# Substitutions in a minibinder against exodeoxyribonuclease V

The target was the exodeoxyribonuclease V alpha subunit from Pseudomonadota, possibly a single domain of it.

Target sequence: MKTSSNLPHNTDHPQEKLQGSVERVTFHSESSGFCVLRVKVKGQRELITVIGSAASATAGEYIDCLGFWVNDRQHGQQFKTVSIKIVPPTTAKAV

Starting binder sequence: DDEESKSMSKSEILKIIKEMFEEIKKKDPEEKKIAIKEVFEVIVSFLEDMGIDVDDVVKEFKKSVKNFEDDDFDFDKIYNAIVKAFESN

The two are predicted to dock like this:
Amino acid sequence: MKTSSNLPHNTDHPQEKLQGSVERVTFHSESSGFCVLRVKVKGQRELITVIGSAASATAGEYIDCLGFWVNDRQHGQQFKTVSIKIVPPTTAKAV
Amino acid sequence: DDEESKSMSKSEILKIIKEMFEEIKKKDPEEKKIAIKEVFEVIVSFLEDMGIDVDDVVKEFKKSVKNFEDDDFDFDKIYNAIVKAFESN
């Protein structure tokens, strides 16, 4: 089991994927890794608040997250993560 | 009991909240307003996820936003409301 991010203890939340670029780092704790990121996601008009744990957090990075949306879709602007991976944006270069 | 692994304990969450508030206090007034709103939404989400009643915390936040003038945002009142919410629940 992964222990790299905070986990809400919910009974039946299916995990989802979220990919995007970090537009801004609202907060990052170097001691715990806790972070609050504002992430631009393809197909979303507004930035998504991504909450999780990462060893580093830098604007401009592309991330791949596993987790779930918080609240319903009317307030679905927060994504709580099980894991955050920094990935190269290689697929964005394919034309 | 907070000896369980990996889920964030109350003390860890309070420490992070305090760290966030100290970082925000250093910002210019315009940046402070933006950061406060973003961080507060995250804080409320954590409290609700833990089953904590956020009514008093939200009340204190709304008061502080109404009276926002320079450094007039009362981080201590909000932090104390959060601590009280943990103790009451």
């Amino acid at each position: 089991m992964k222990t790299s991010s905070n986990l809400p203890h919910n009974t039946d939340h299916p995990q989802e994927k979220l990919q995007g670029s970090v537009e801004r780092v609202t907060f990052h704790s170097e001691s715990s890794g806790f972070c609050v990121l504002r992430v631009k996601v393809k197909g979303q008009r507004e930035l998504i608040t991504v909450i999780g744990s990462a060893a580093s957090a830098t604007a401009g990075e592309y991330i791949d997250c596993l987790g779930f949306w918080v609240n319903d879709r009317q307030h679905g602007q927060q994504f709580k993560t099980v894991s955050i991976k920094i990935v190269p944006p290689t697929t964005a270069k394919a034309v | 009991d907070d000896e369980e692994s990996k889920s964030m304990s109350k003390s860890e969450i309070l420490k992070i909240i305090k760290e966030m508030f100290e970082e925000i206090k250093k910002k210019d007034p315009e940046e402070k307003k933006i950061a406060i709103k973003e961080v507060f939404e995250v804080i409320v989400s954590f409290l609700e996820d833990m089953g904590i009643d956020v009514d008093d915390v939200v009340k204190e936040f709304k008061k502080s936003v109404k009276n926002f003038e320079d450094d007039d945002f009362d981080f201590d009142k909000i932090y104390n409301a959060i601590v009280k919410a943990f103790e009451s629940n």

All structures and binding effects described here were computed, and none was measured.

## The binder's helices and the target's strands

Round 1 changed binder E to R at position 19, V to T at 39, F to W at 46 and D to L at 49. E19 had touched target F27 and S29, V39 had grazed T26, F46 had rested on F34, and D49 had formed a salt bridge with K80. Predicted affinity fell far below that of the parent sequence, the best design so far. No reliable complex emerged, so the cause could not be located.

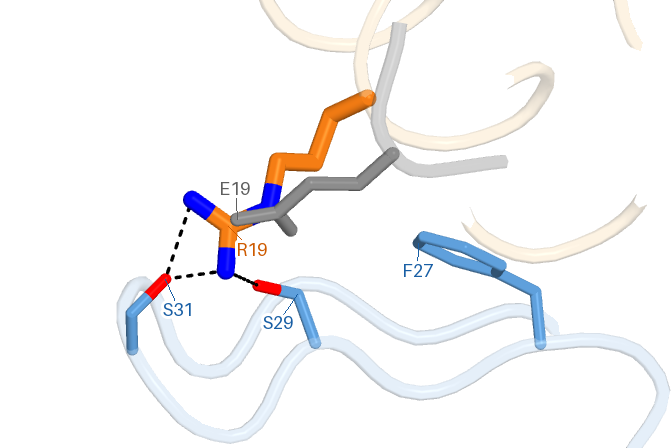
E to R at binder position 19 near target F27, S29 and S31, with the old side chain gray, the new one orange and target residues blue. Each close-up shows one of several predicted models, with close polar atoms joined by dashes; a bond that most other predictions lack is treated as absent in the text.

Round 2 changed I to W at position 16 and S to Y at 45. I16 had touched target F34, and S45 had hydrogen-bonded to Q78 and K80. The pair was a large loss for predicted binding. The binder's placement became uncertain, perhaps because the bulky rings did not fit.

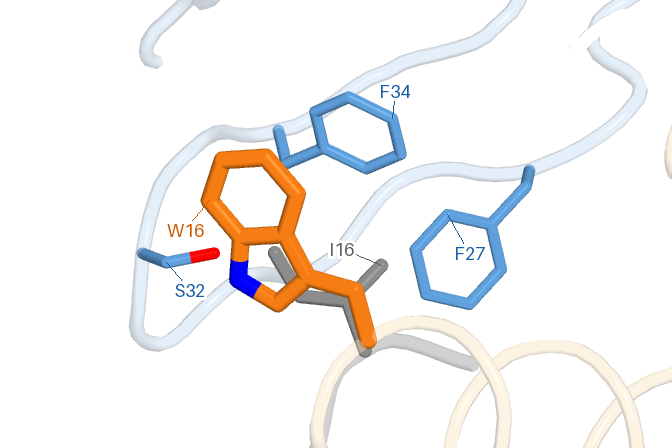
I to W at position 16, with target F27, S32 and F34.

Round 3 changed E to R at position 38 and V to T at 39, beside target T26. E38 had formed salt bridges with target R24 and R38 and a hydrogen bond with T26. The computed verdict was strongly detrimental. No dependable pose remained, and repulsion between the new arginine and the target's arginines was a plausible cause.

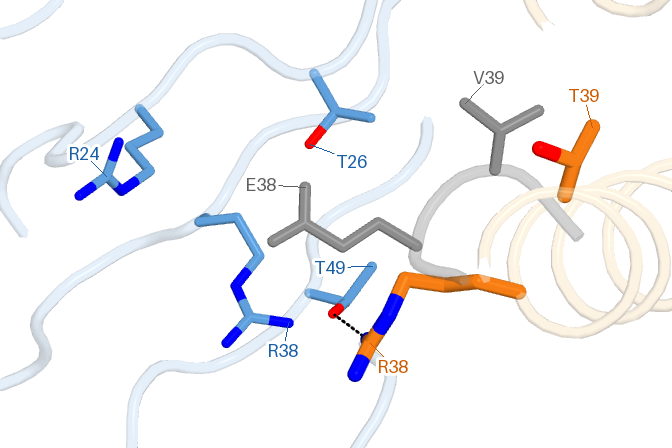
E to R at 38 and V to T at 39, with target R24, T26 and R38.

Round 4 changed K to R at position 6, E to A at 19, E to K at 41 and F to E at 46. K6 had lacked steady contacts, while E19 had touched target F27 and S29, E41 had made a backbone hydrogen bond with Q78, and F46 had met F34. The variant was predicted to bind more loosely. Its pose was unresolved, though a charge in place of the ring at 46 may have been costly.

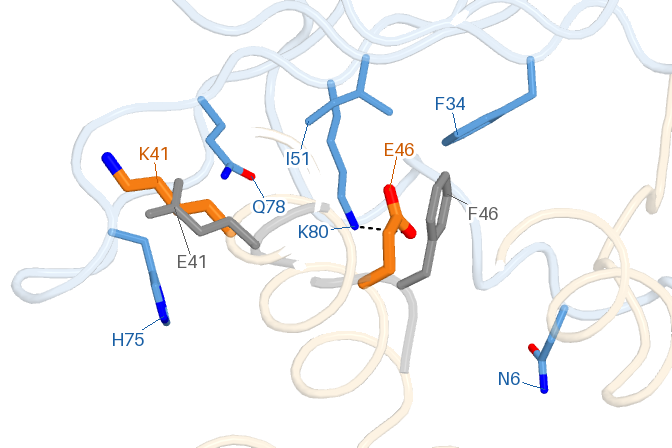
E to K at 41 and F to E at 46, with target F34, H75 and Q78.

Round 5 changed K to V at position 6, K to M at 15, E to D at 38 and E to A at 41. Of the lysines, only K15 had brushed the target, at S31. E38 had paired with both target arginines, and E41 with Q78. These substitutions impaired modelled binding. A41 kept the backbone bond and touched target H75, but the shorter D38 lost both salt bridges, a likely contributor.

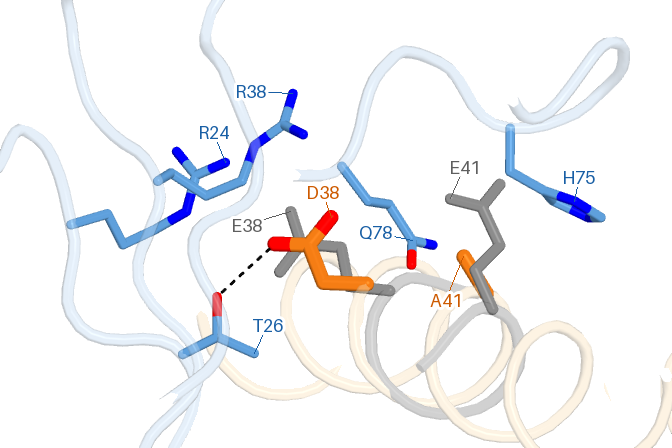
E to D at 38 and E to A at 41, with target R24, R38, H75 and Q78.

## Around target R24 to H28 and K80

Round 6 changed E to Y at position 23, in helix 1, and I to M at 34, in helix 2. E23 had made no lasting contact, and I34 had only grazed target R24. Predicted affinity improved, and the variant became the parent sequence. Y23 lay against target T26, F27 and H28, M34 lay against R24, and binder K27 gained a hydrogen bond to the target's V25 backbone. Both new side chains probably covered previously unused surface.

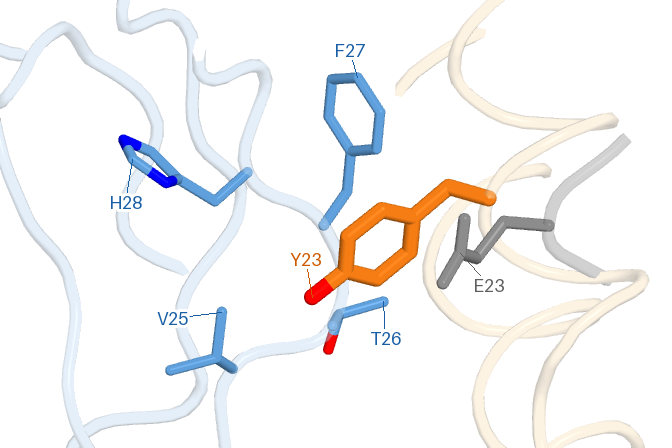
E to Y at position 23, with target T26, F27 and H28.

Round 7 changed D to S at position 1, S to P at 5, K to L at 6 and D to E at 49. Only D49 had engaged the target, pairing with K80. The set was a gain for predicted binding and was carried forward. The longer E49 kept the salt bridge and also packed against K80, while binder F46 reached target I51. The three loop residues made no steady contact, so the gain may have come from helix 2, although no substitution was isolated.

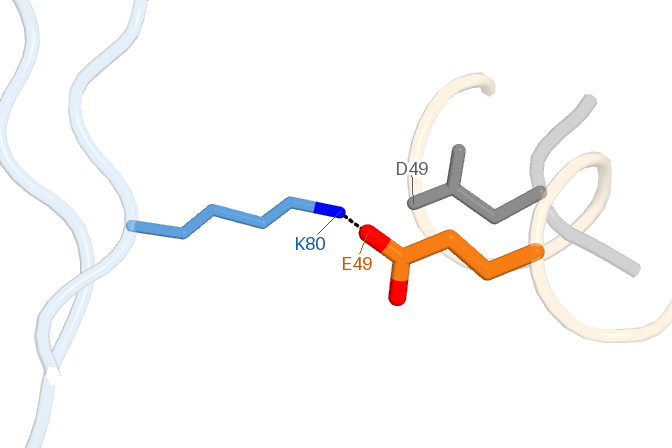
D to E at position 49, with target K80.

Round 8 changed E to D at position 38 and E to R at 41. E38 had bridged the target arginines, and E41 had contacted H75 and Q78. The computed verdict was detrimental. D38 kept both salt bridges this time, but R41 lost the old contacts and approached target R38, suggesting charge repulsion.

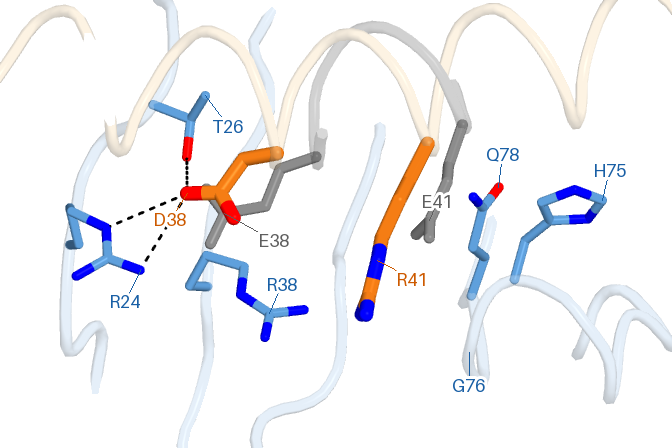
E to D at 38 and E to R at 41, with target R24, R38, H75 and Q78.

Round 9 changed E to R at position 19 and Y to F at 23. E19 had touched target F27 and hydrogen-bonded to S29 and S31, and Y23 had covered T26 and F27. The variant was predicted to bind much more loosely. Both new residues retained only F27, so the lost serine bonds and T26 contact probably mattered.

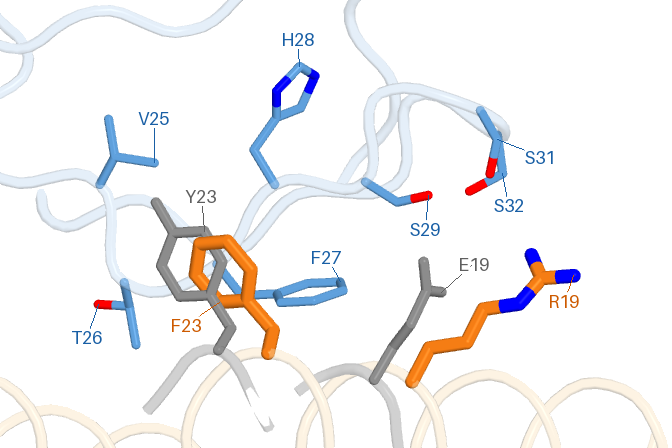
E to R at 19 and Y to F at 23, with target T26, F27, S29 and S31.

Round 10 changed I to F at position 16, Y to L at 23, K to S at 27 and V to N at 42. I16 had met target F34, Y23 had met T26 and F27, K27 had bonded to V25, and V42 had sat on V36 and I51. The substitutions severely impaired modelled binding. No trustworthy pose was found, and polar asparagine may have suited the hydrophobic V36 and I51 poorly.

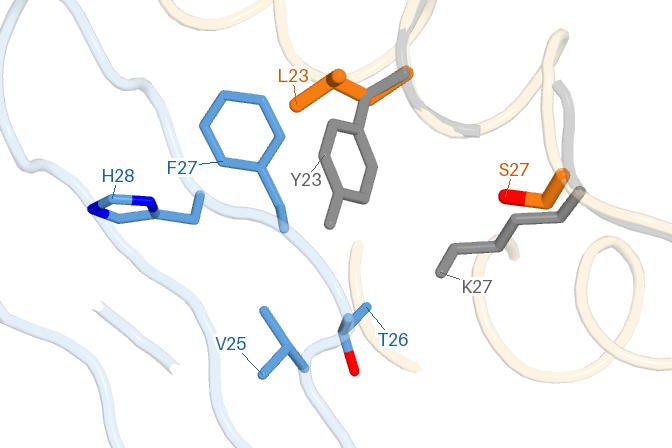
Y to L at 23 and K to S at 27, overlaid on the parent sequence's pose, with target V25, T26 and F27.

## Helix 2 and its neighbors

Round 11 changed E to K at position 30, E to D at 38, S to N at 45 and I to V at 82. E30 and I82 had no stable target partners, whereas E38 had bridged both arginines and S45 had bonded to target K80. Predicted affinity was compromised. D38 lost its bonds to target R24 and T26, and N45 made only glancing contacts. These losses apparently outweighed a new salt bridge between binder E48 and target R73.

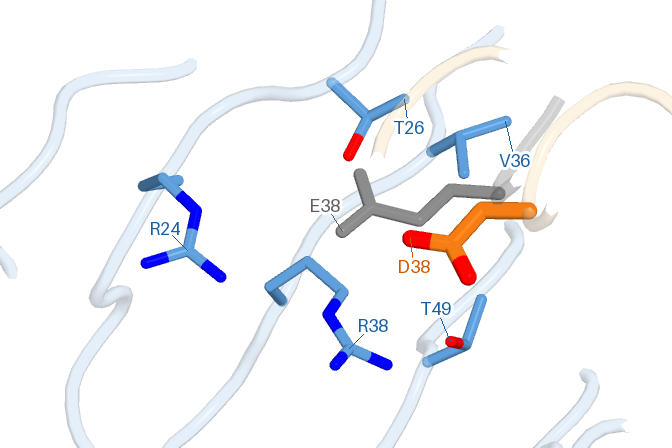
E to D at position 38, with target R24, T26 and R38.

Round 12 changed M to G at position 20 and E to M at 41. M20 had packed against target F27 and F34, and E41 had engaged H75 and Q78. The pair was a loss for predicted binding. Both new residues merely skimmed the target, and the binder shifted. Glycine probably left a gap and may have loosened helix 1.

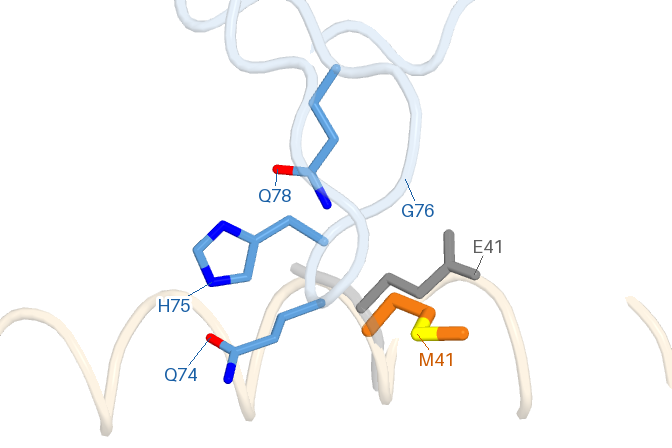
E to M at position 41, with target Q74, H75 and Q78.

Round 13 changed M to Q at position 34 and E to Q at 38. M34 had leaned on target R24, and E38 had paired with R24 and R38. The computed verdict was detrimental. Q34 hardly reached R24, and Q38 kept the T26 hydrogen bond but neither salt bridge, suggesting that glutamate's shape could not stand in for its charge.

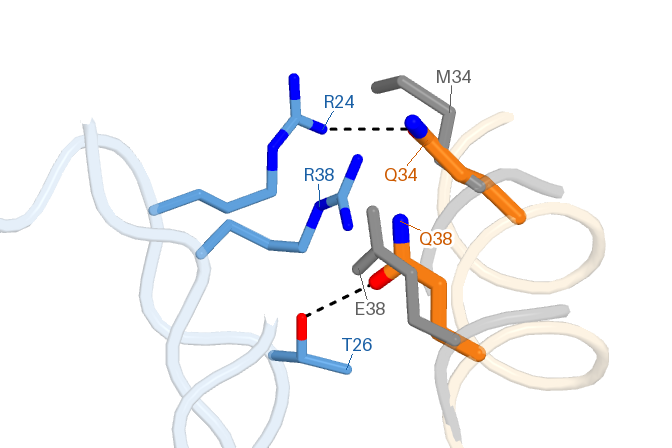
M to Q at 34 and E to Q at 38, with target R24, T26 and R38.

Round 14 changed E to A at position 38, V to A at 39, E to P at 41 and V to Y at 42. These residues had contacted, respectively, the target arginines, T26 (lightly), H75 and Q78, and V36 and I51. Far looser binding was predicted. The complex could not be modelled reliably, and lost charge, a mid-helix proline and crowding at 42 were all possible causes.

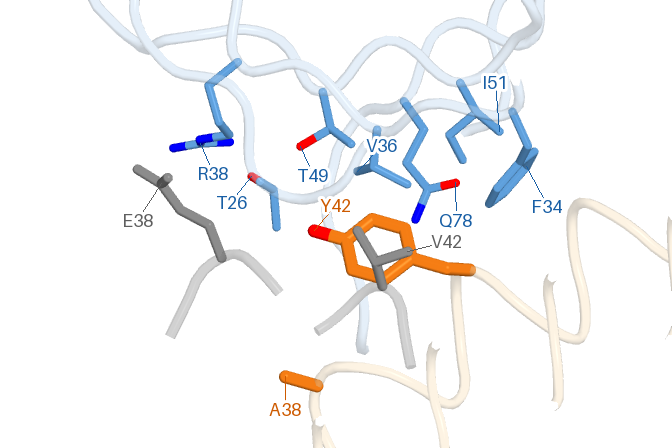
E to A at 38 and V to Y at 42, with target V36, R38 and I51.

## Around target F34, I51 and Q78

Round 15 changed E to S at position 4 and F to Y at 46. E4 had no consistent contact, and F46 had rested on target F34 and I51. The substitutions boosted modelled binding and entered the parent sequence. Y46 kept both contacts and added target K80, while E49 stopped packing there. Binder P5 now met target F34 and G52, and L6 met F68. The hydroxyl probably suited the polar edge of this hydrophobic patch, although S4 may have helped the loop settle.

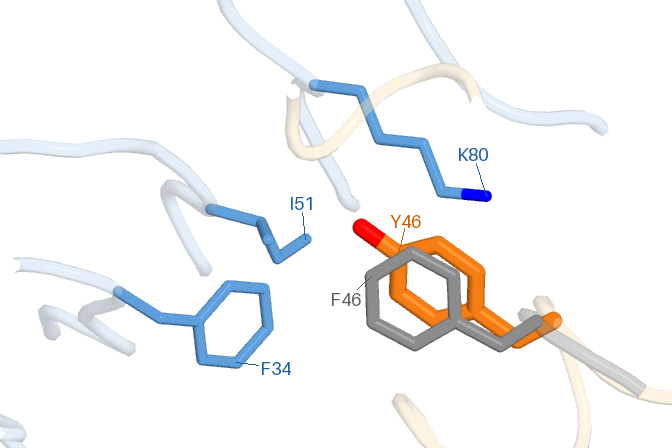
F to Y at position 46, with target F34, I51 and K80.

Round 16 changed I to M at position 16, E to Y at 19, M to L at 20 and Y to F at 46. I16 had touched target F34, E19 and M20 had shared F27, E19 had bonded to S29, and Y46 had spanned F34, I51 and K80. Predicted affinity was badly compromised, and the pose was uncertain. Earlier parent sequences had tolerated F46, which pointed toward the helix 1 substitutions.

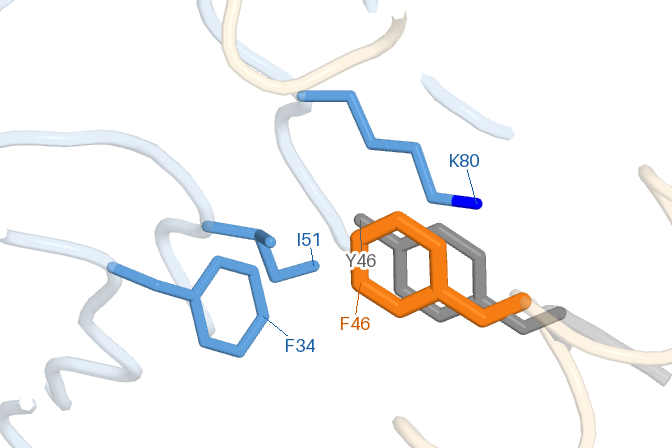
Y to F at position 46, with target F34, I51 and K80.

Round 17 changed L to Y at position 6, M to Y at 20, E to Q at 38 and V to L at 39. L6 had touched target F68 and K80, M20 had touched F27, E38 had bridged the arginines, and V39 had grazed T26. The set was a large loss for predicted binding. Without a credible pose, added bulk could not be separated from lost charge as the cause.

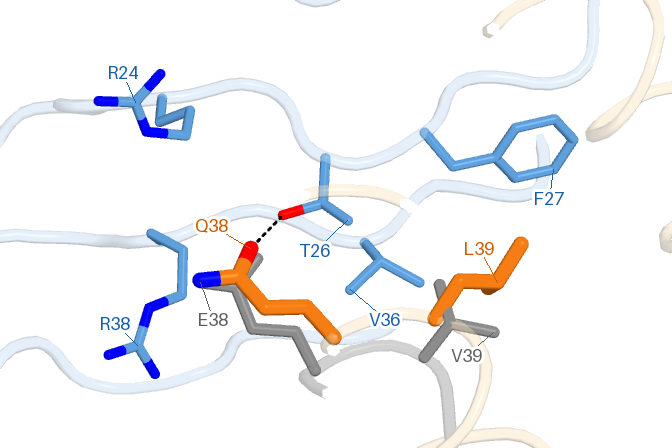
E to Q at 38 and V to L at 39, with target R24, T26 and R38.

Round 18 changed E to D at position 38 and V to M at 42. E38 had held target R24, T26 and R38, and V42 had fitted against V36 and I51. The computed verdict was strongly detrimental. D38 kept only the R38 salt bridge, and M42 extended to target F34. The binder shifted, losing its P5 contacts and the bond from S45 to target Q78, possibly because methionine was too long for the site.

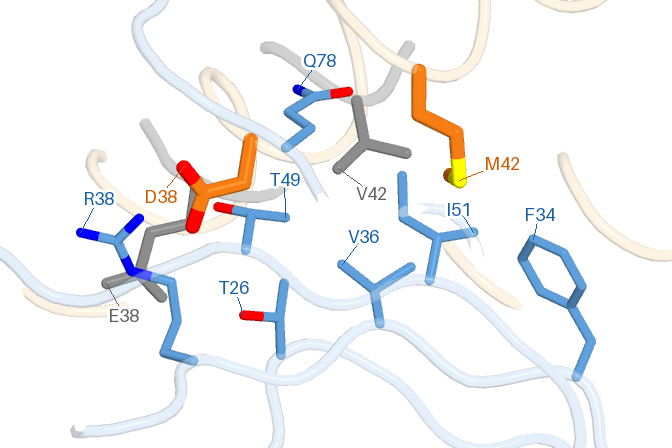
E to D at 38 and V to M at 42, with target F34, V36, R38 and I51.

Round 19 changed E to P at position 41 and N to D at 80, in helix 4. E41 had touched target H75 and made a backbone bond with Q78, while binder N80 had no regular contact. The variant was predicted to bind more loosely. P41 still touched H75, but the Q78 bonds from both 41 and S45 disappeared, perhaps because proline distorted the helix.

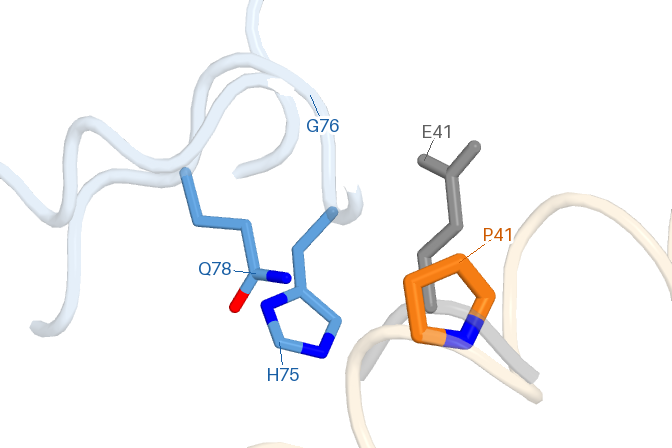
E to P at position 41, with target H75, G76 and Q78.

## What the predictions favored

The best design combined the substitutions of rounds 6, 7 and 15. It had a confidently modelled interface and was predicted to bind far better than the starting design.

Final binder sequence: SDESPLSMSKSEILKIIKEMFEYIKKKDPEEKKMAIKEVFEVIVSYLEEMGIDVDDVVKEFKKSVKNFEDDDFDFDKIYNAIVKAFESN

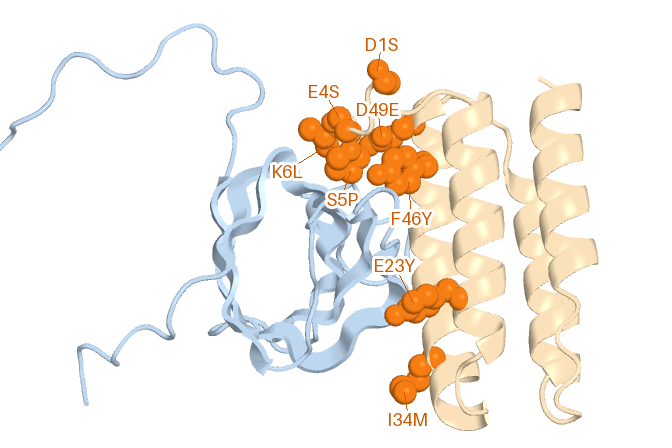
The final complex, with the target pale blue, the binder pale orange and side chains that differ from the start as orange spheres.

Every round combined substitutions, so preferences at single positions remained inferences. The predictions favored a hydrophobic center, with binder I16 and M20 on target F34 and F27, a compact V42 on V36 and I51, and Y46 reaching from F34 and I51 to K80. Around it, they favored Y23 on target T26 and F27, K27 bonding to the V25 backbone, M34 on R24, and nonpolar P5 and L6 on F34 and F68.

Among polar contacts, the predictions favored glutamate at 38 for target R24, T26 and R38, at 19 for S29, and at 49 for K80, with E41 and a small S45 beside Q78. They disfavored variants that shortened or neutralized E38, placed positive charge at 19, 38 or 41, enlarged residues 16, 42 or 45, or put glycine at 20 or proline at 41.